Fitting a nanobody to the strand and helices of a DUF2007 protein

This site posed a problem of mixed chemistry. It combined a strand bearing greasy side chains, backbone groups available for hydrogen bonding, and neighboring helices carrying both positive and negative charges. A binder had to cover the nonpolar surface while repaying any polar group for the water it displaced.

The target was a DUF2007 domain-containing protein from a Chitinophagaceae bacterium, possibly just one domain of it: MDTHHSGETAEVAGIFNDTVEAGVAQNKLAEAGIESFVHDENVLGMNPLGGVKLKVFSKDLALAKKILQEEK

The starting binder was a 126-residue nanobody: QVQLQESGGGLVMTGGSLRLSCAVSGRTLSDLHIAWFRQAPGKEREFVSGMQVLSGSTYSADSVKDRFTISRDKTKNTVYLQMNSLKPEDTAVYYCAATDTYISGGGTSEDWFQYWGQGTQVTVSS

Modelled complex:
């Protein structure tokens, strides 16, 4: 079921090699209280650009990007 | 505000080597993911090699991964592309591009990159 928050959109915060890497990053965002979603379009038979995308709501995008660039 | 300046392009013989530089101003290099793209006449721009500067993680297109190496010099705020064993099909305008979106690998779309240099011509002759 596709649920939308009022006035927010899902934005790509990071792109990863596989769902394991994306899951590790998702846990890092969760530690900061940021909700995130893993989209692996290759699993659905769609392969437009490659990589596993980690998305967050637009309100969290700036902080999520900063957290992901930190090495711990 | 982020500005990218490529240099190092030129004419080189098949089998030769060339090093491209991408000097970054307006932002600390470690805040960015830097990639090289290239565009041959009449073709779409294609991904060549990329780096998450902070971690040093790199990835390259299969067609160049054994011949091209991306590297960084944080003190000069500059990323390099060392191109070895050059072939005529490597002839293109090479662009450096940057984003603050984290890319560990697999993502090769130019749509992920916000800042672009003007390009530098590389011509490989036989």
């Amino acid at each position: 079921m596709d649920t939308h928050h009022s006035g927010e959109t899902a934005e790509v915060a990071g792109i990863f090699n596989d769902t394991v890497e994306a899951g590790v990053a998702q846990n890092k965002l969760a530690e900061a209280g940021i909700e995130s979603f893993v989209h692996d379009e290759n699993v659905l038979g769609m392969n437009p650009l490659g990589g596993v995308k980690l998305k967050v709501f637009s309100k969290d995008l700036a902080l999520a990007k900063k957290i992901l660039q930190e090495e711990k | 505000q982020v500005q990218l300046q490529e240099s190092g392009g030129g004419l080189v013989m098949t089998g030769g080597s060339l090093r491209l530089s991408c000097a970054v101003s307006g932002r600390t290099l470690s805040d960015l993911h830097i990639a090289w793209f290239r565009q041959a006449p009449g073709k779409e721009r294609e991904f060549v090699s990329g780096m998450q500067v902070l971690s040093g993680s790199t990835y390259s297109a299969d067609s160049v991964k054994d011949r091209f190496t991306i590297s960084r010099d944080k003190t000069k705020n500059t990323v390099y592309l060392q191109m070895n064993s050059l072939k005529p099909e490597d002839t293109a305008v090479y662009y450096c591009a940057a984003t603050d979106t984290y890319i560990s690998g697999g993502g090769t779309s130019e749509d992920w990159f916000q800042y672009w240099g003007q390009g530098t011509q590389v011509t490989v002759s036989s």

All structures and binding outcomes here came from computation, and none was measured. Numbering runs sequentially along each chain and follows no antibody scheme. A script chose the mutations, and each mutant was built from the running best and compared with it.

In the starting model, the binder's CDR3 loop did most of the work, pairing its backbone with the target's strand at A13 and I15. CDR1 and CDR2 reached the target near Q69, on a helix.

The first mutant combined S30G in CDR1 with Y102G and G107Q in CDR3. S30 had no steady contact, and G107 only grazed the target's I15, L49 and G50. Y102 made backbone hydrogen bonds to the target's A13 and I15 and rested against F16, L68 and Q69. The calculation strongly disfavored the mutant and could not place it reliably. Losing the ring at 102 was a plausible cause, though the mutations were not separated.

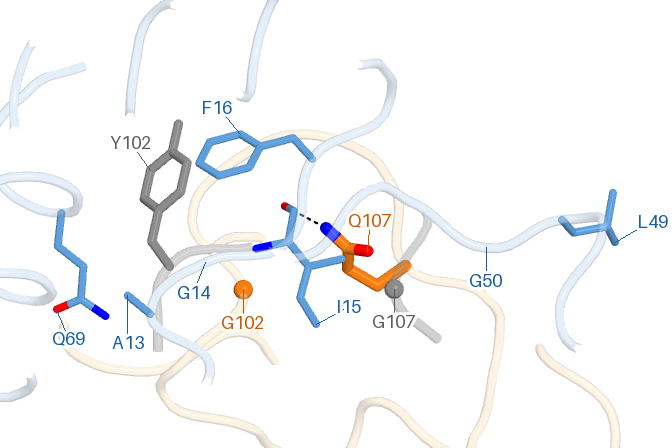
Y102G and G107Q near the target's A13, I15, F16, L49 and Q69, with old side chains in gray, new ones in orange and target residues in blue. Dashes in these pictures mark polar contacts in a single prediction; the discussion ignores those that don't recur across predictions.

L32R replaced a CDR1 leucine that had no lasting contact with the target. It underperformed in silico, and its position on the target became uncertain. The contacts did not explain this, though the leucine may have supported the binder's own loops.

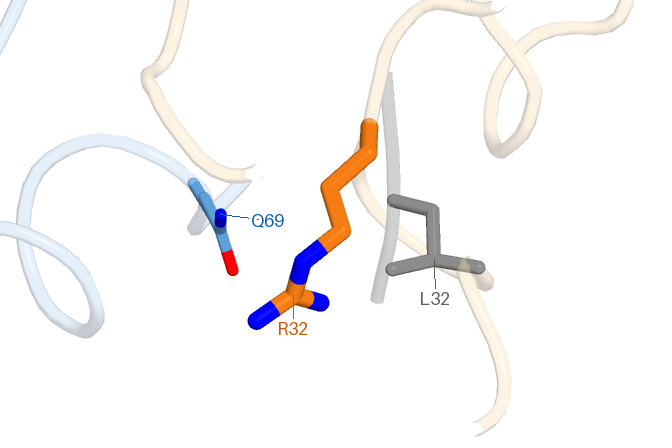
L32R, shown with the target's Q69.

Next came D100T, Y102H and S109T, all in CDR3. D100 formed a salt bridge with the target's K65 and a backbone hydrogen bond to Q69, Y102 lay between strand and helix, and S109 touched the target's L49. By the model, this mutant was less likely to bind, and no dependable complex emerged. Threonine could not supply the charge for the salt bridge, and histidine offered a smaller, more polar ring. Either might have mattered.

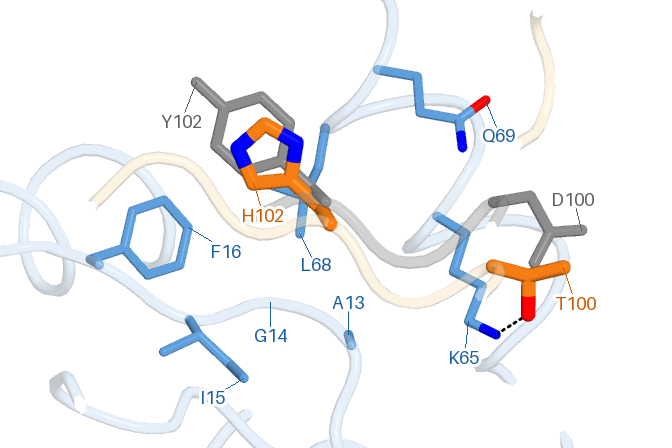
Y102H and D100T beside the target's A13, I15, F16, K65, L68 and Q69.

L32Y, L54S and D100Y altered all three CDR loops. L32 made no steady contact, L54 in CDR2 leaned on the target's Q69 and E70, and D100 paired with K65. The mutant underperformed badly in silico, leaving no trustworthy arrangement to inspect. Once again, the aspartate at 100 had been removed alongside other changes, so its role was suggested without being isolated.

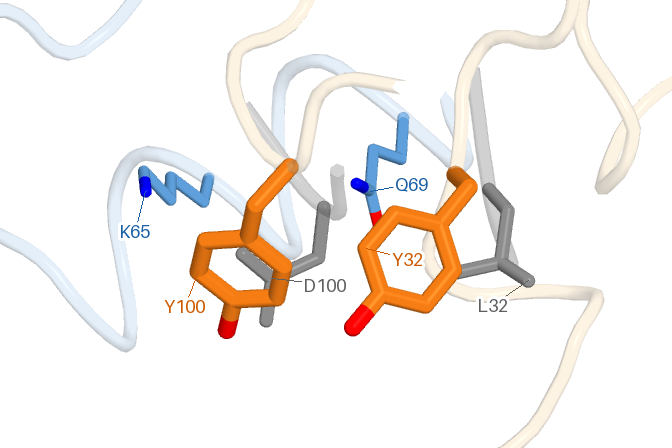
D100Y and L32Y with the target's K65 and Q69.

I103L changed the branching of a CDR3 side chain that lay against the target's I15. The calculation neither favored nor disfavored it. Leucine kept that contact, although the binder's G106 lost its backbone hydrogen bond to the target's G51. The two similarly greasy side chains seemed interchangeable, and the starting design remained the running best.

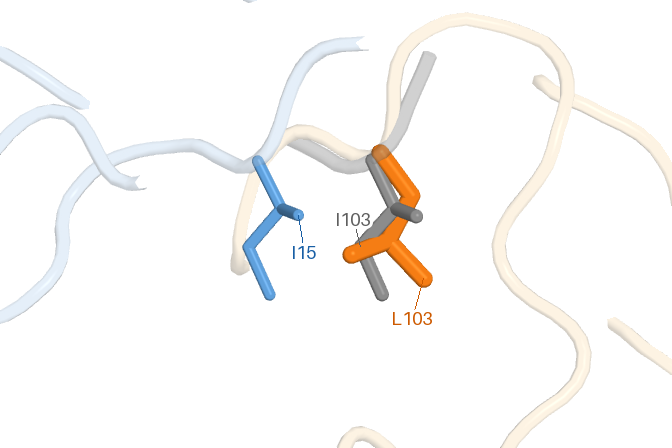
I103L next to the target's I15.

Another mutant carried L54G, Y102F and G105F. L54 touched the target's Q69 and E70, Y102 held its place by F16, L68 and Q69, and G105 in CDR3 skimmed I15, F16 and N17. The result was about as likely to bind as the running best, by the model, and was not kept. F102 preserved the tyrosine's contacts, suggesting that the hydroxyl was dispensable. F105 settled against the target's I15, F16, N17 and G51, and D100 drew closer to K65. However, G54 only brushed the target's E71, and the G106 bond to G51 disappeared. Gains and losses may have canceled.

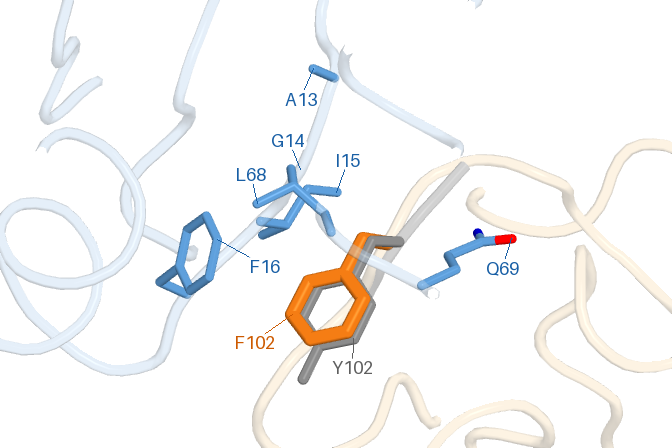
Y102F among the target's A13, G14, I15, F16, L68 and Q69.

T101I changed a CDR3 threonine in faint contact with the target's V12, A13, G14, K65 and Q69. The calculation favored it, and it became the running best. The isoleucine nestled against the target's V12 and I15, while the neighboring D100 added close contact with K65. Isoleucine branches at the same carbon as threonine, a shape suited to extended backbones, but has only hydrocarbon in its side chain. It probably covered the greasy strand better without demanding a hydrogen-bond partner.

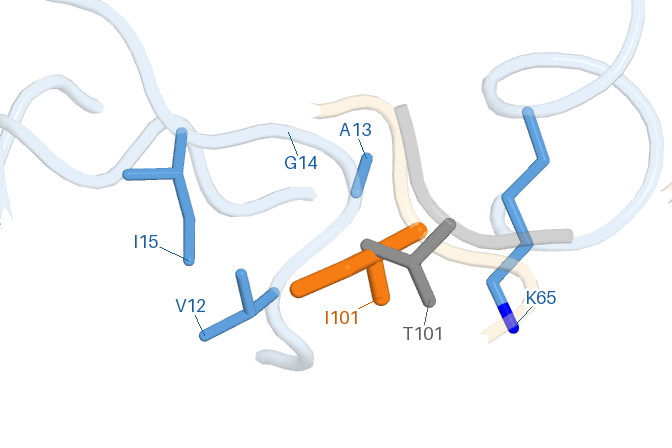
T101I beside the target's V12, A13, G14, I15 and K65.

On that background, L54Y replaced a leucine that now only grazed the target's Q69 and E70. It performed about the same in silico and was set aside. Tyrosine made fuller contact with both residues, but covering these polar side chains apparently earned little.

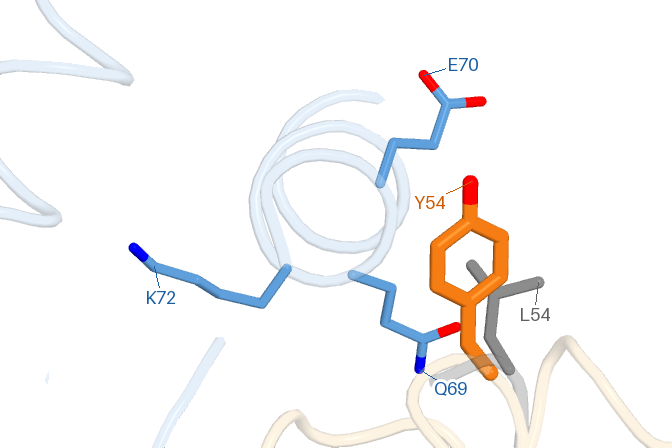
L54Y near the target's Q69, E70 and K72.

Y102W, S104E and G106R came together in CDR3. Y102 had its usual strand and helix contacts, S104 hydrogen-bonded to the target's I15 backbone and to E21, and G106 lightly touched N17. This mutant was disfavored by the calculation. W102 retained the tyrosine's contacts, and R106 still hardly reached N17. E104 kept the backbone bond and touched F16, but placed a negative charge close to the target's E21. Trading a hydrogen bond for repulsion was the likeliest explanation, although it was not tested alone.

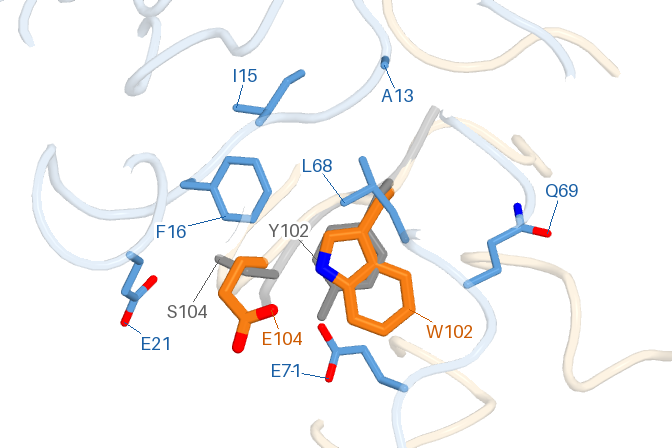
Y102W and S104E with the target's I15, F16, E21, L68 and Q69.

I103L then returned, this time alongside I101, where the old isoleucine made only slight contact with the target's I15. The model rated it about as likely to bind as the running best. Leucine sat more snugly against I15, evidently too small a difference to matter, and I103 stayed.

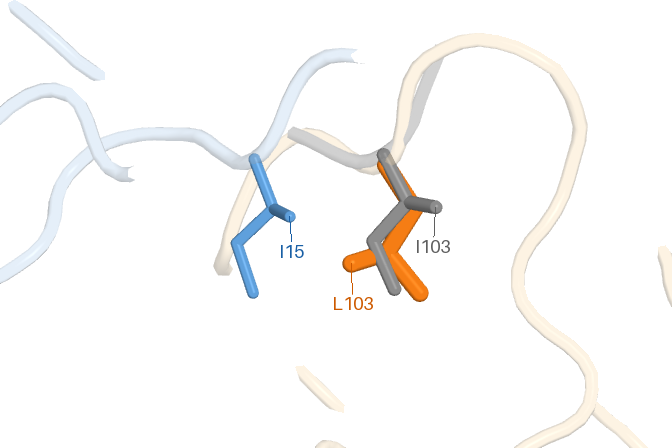
I103L and the target's I15.

S30N and D31Y in CDR1 were joined by I103M. S30 brushed the target's Q69, D31 made a backbone hydrogen bond to it, and I103 grazed I15. By the model, the mutant was much less likely to bind, and it found no convincing placement. A bulky tyrosine might have disturbed CDR1's approach to the helix, but the cause could not be assigned.

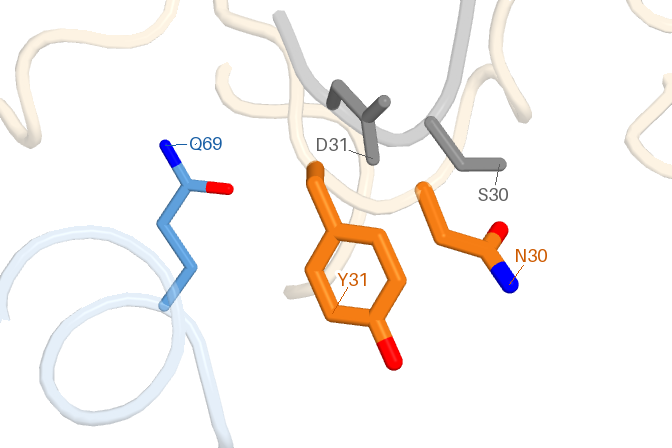
D31Y and S30N near the target's Q69.

I101W put a large double ring where isoleucine met the target's V12 and I15. It underperformed in silico, with no reliable complex predicted. Tryptophan is also hydrophobic, so the trouble was probably its size or shape.

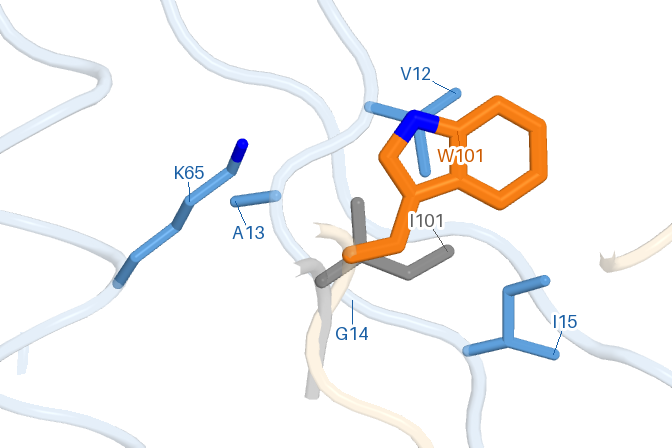
I101W with the target's V12, A13, G14, I15 and K65.

G105A added a methyl group to a glycine that was just within reach of the target's N17. The calculation showed no real preference, and the mutation was dropped. Alanine likewise only skimmed N17, presumably too short to cover much surface.

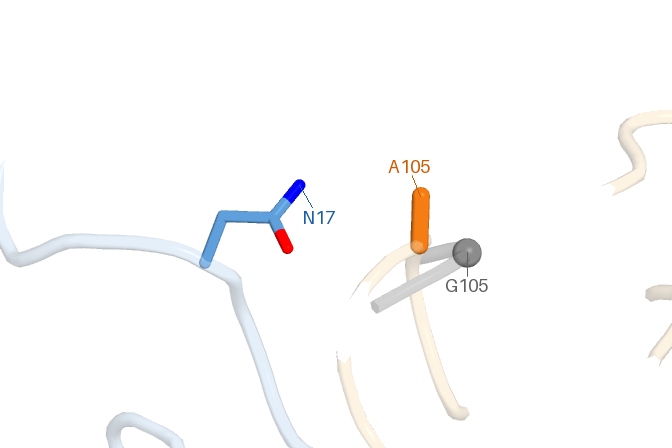
G105A beside the target's N17.

W112D replaced a CDR3 tryptophan that rested against the target's I15, G50 and K53 and hydrogen-bonded to the G50 backbone. It outperformed the running best in silico and took its place. Aspartate gave up the G50 contacts, but still touched I15 and formed a salt bridge with K53. A complementary charge appeared to suit that lysine better than a large ring did.

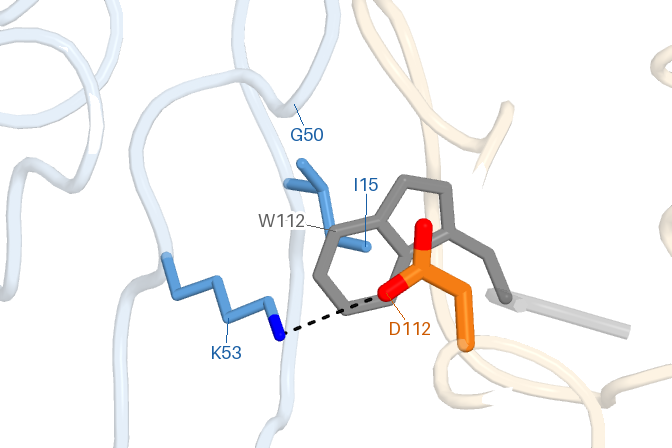
W112D with the target's I15, G50 and K53.

With I101 and D112 in place, the next mutant introduced Y102G, S104I and G105L. Y102 and S104 both bonded to the target's strand backbone, S104 also bonded to N17 and E21, and G105 lightly touched I15, F16, N17 and G51. The calculation heavily disfavored the combination and yielded no credible binding geometry. The ring at 102 and the hydroxyl at 104 had both gone, and glycine may also have loosened the loop. Their separate costs were unknown.

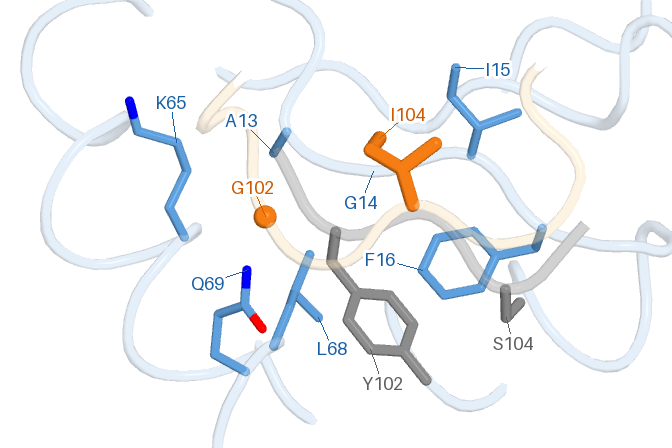
Y102G and S104I, laid onto the earlier design's pose, with the target's A13, I15, F16, L68 and Q69.

Q52L in CDR2 was combined with G105F and G107Y. Q52 had no steady target contact, G105 grazed the target's I15, F16, N17 and G51, and G107 grazed I15, L49 and G50. This mutant was far more likely to bind, by the model, and became the running best. F105 made firm contact with the residues its glycine had skimmed, Y107 lay against I15, and L52 remained without a steady contact. The rings plausibly filled space around I15, but no single mutation could take the credit. G105F had already appeared in a mutant with no net gain, so its value may have depended on its neighbors.

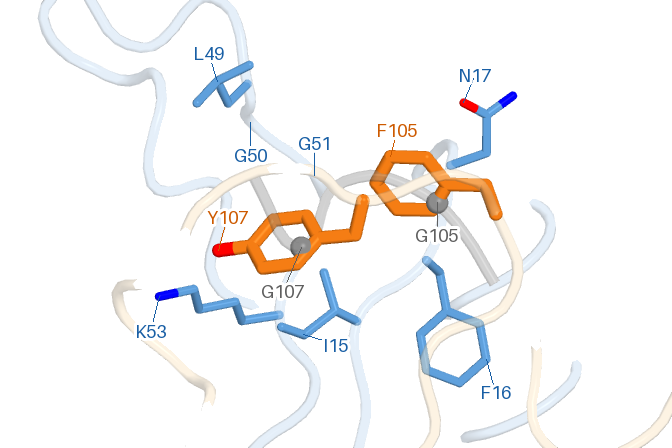
G105F and G107Y among the target's I15, F16, N17, L49, G50 and G51.

I101N put a polar amide where isoleucine covered the target's V12, G14 and I15. It underperformed by a wide margin in silico, and the model could not settle where it sat. Asparagine is close to isoleucine in size, so polarity was the probable problem, perhaps along with lost branching. Together with threonine and tryptophan, it pointed to a compact, nonpolar side chain at 101.

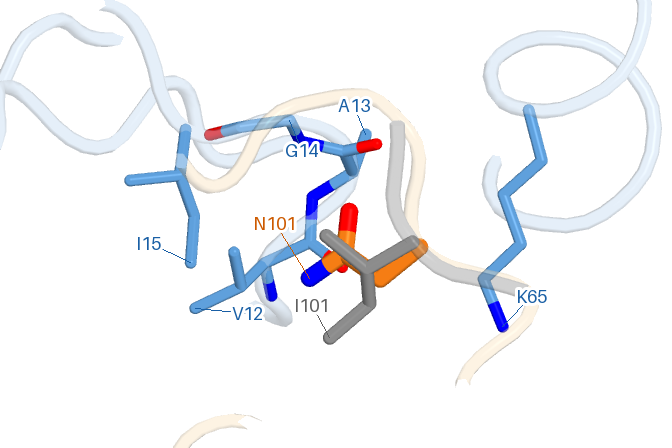
I101N, laid onto the earlier design's pose, with the target's V12, A13, G14, I15 and K65.

The best design overall carried Q52L, T101I, G105F, G107Y and W112D. The calculation favored it far above the start and predicted its interface with confidence.

Its sequence was: QVQLQESGGGLVMTGGSLRLSCAVSGRTLSDLHIAWFRQAPGKEREFVSGMLVLSGSTYSADSVKDRFTISRDKTKNTVYLQMNSLKPEDTAVYYCAATDIYISFGYTSEDDFQYWGQGTQVTVSS

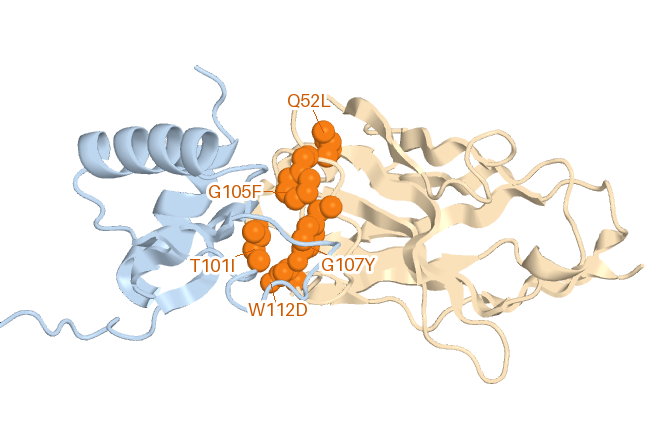
The whole final complex, with the target in pale blue, the binder in pale orange and the side chains that differ from the start as orange spheres.

The predictions favored a CDR3 that paired its backbone with the target's A13 and I15 and surrounded I15 with nonpolar side chains. On the binder, that meant isoleucine at 101, isoleucine or leucine at 103 and, as part of a combined change, aromatic rings at 105 and 107. Position 102 kept its contacts with the target's F16, L68 and Q69 as tyrosine, phenylalanine or tryptophan. Around this core, the favored designs matched polar partners: binder D100 with target K65, D112 with K53, S104 with E21, and D31 with Q69. Extra bulk at binder position 54 brought no predicted gain.

The clearest things to avoid, by the model, were a polar or oversized residue at binder position 101 and arginine at 32. Mutants with several changes also cautioned, less directly, against glycine or histidine at 102, losing the charge at 100, and replacing the serine at 104, particularly with an acid facing the target's E21.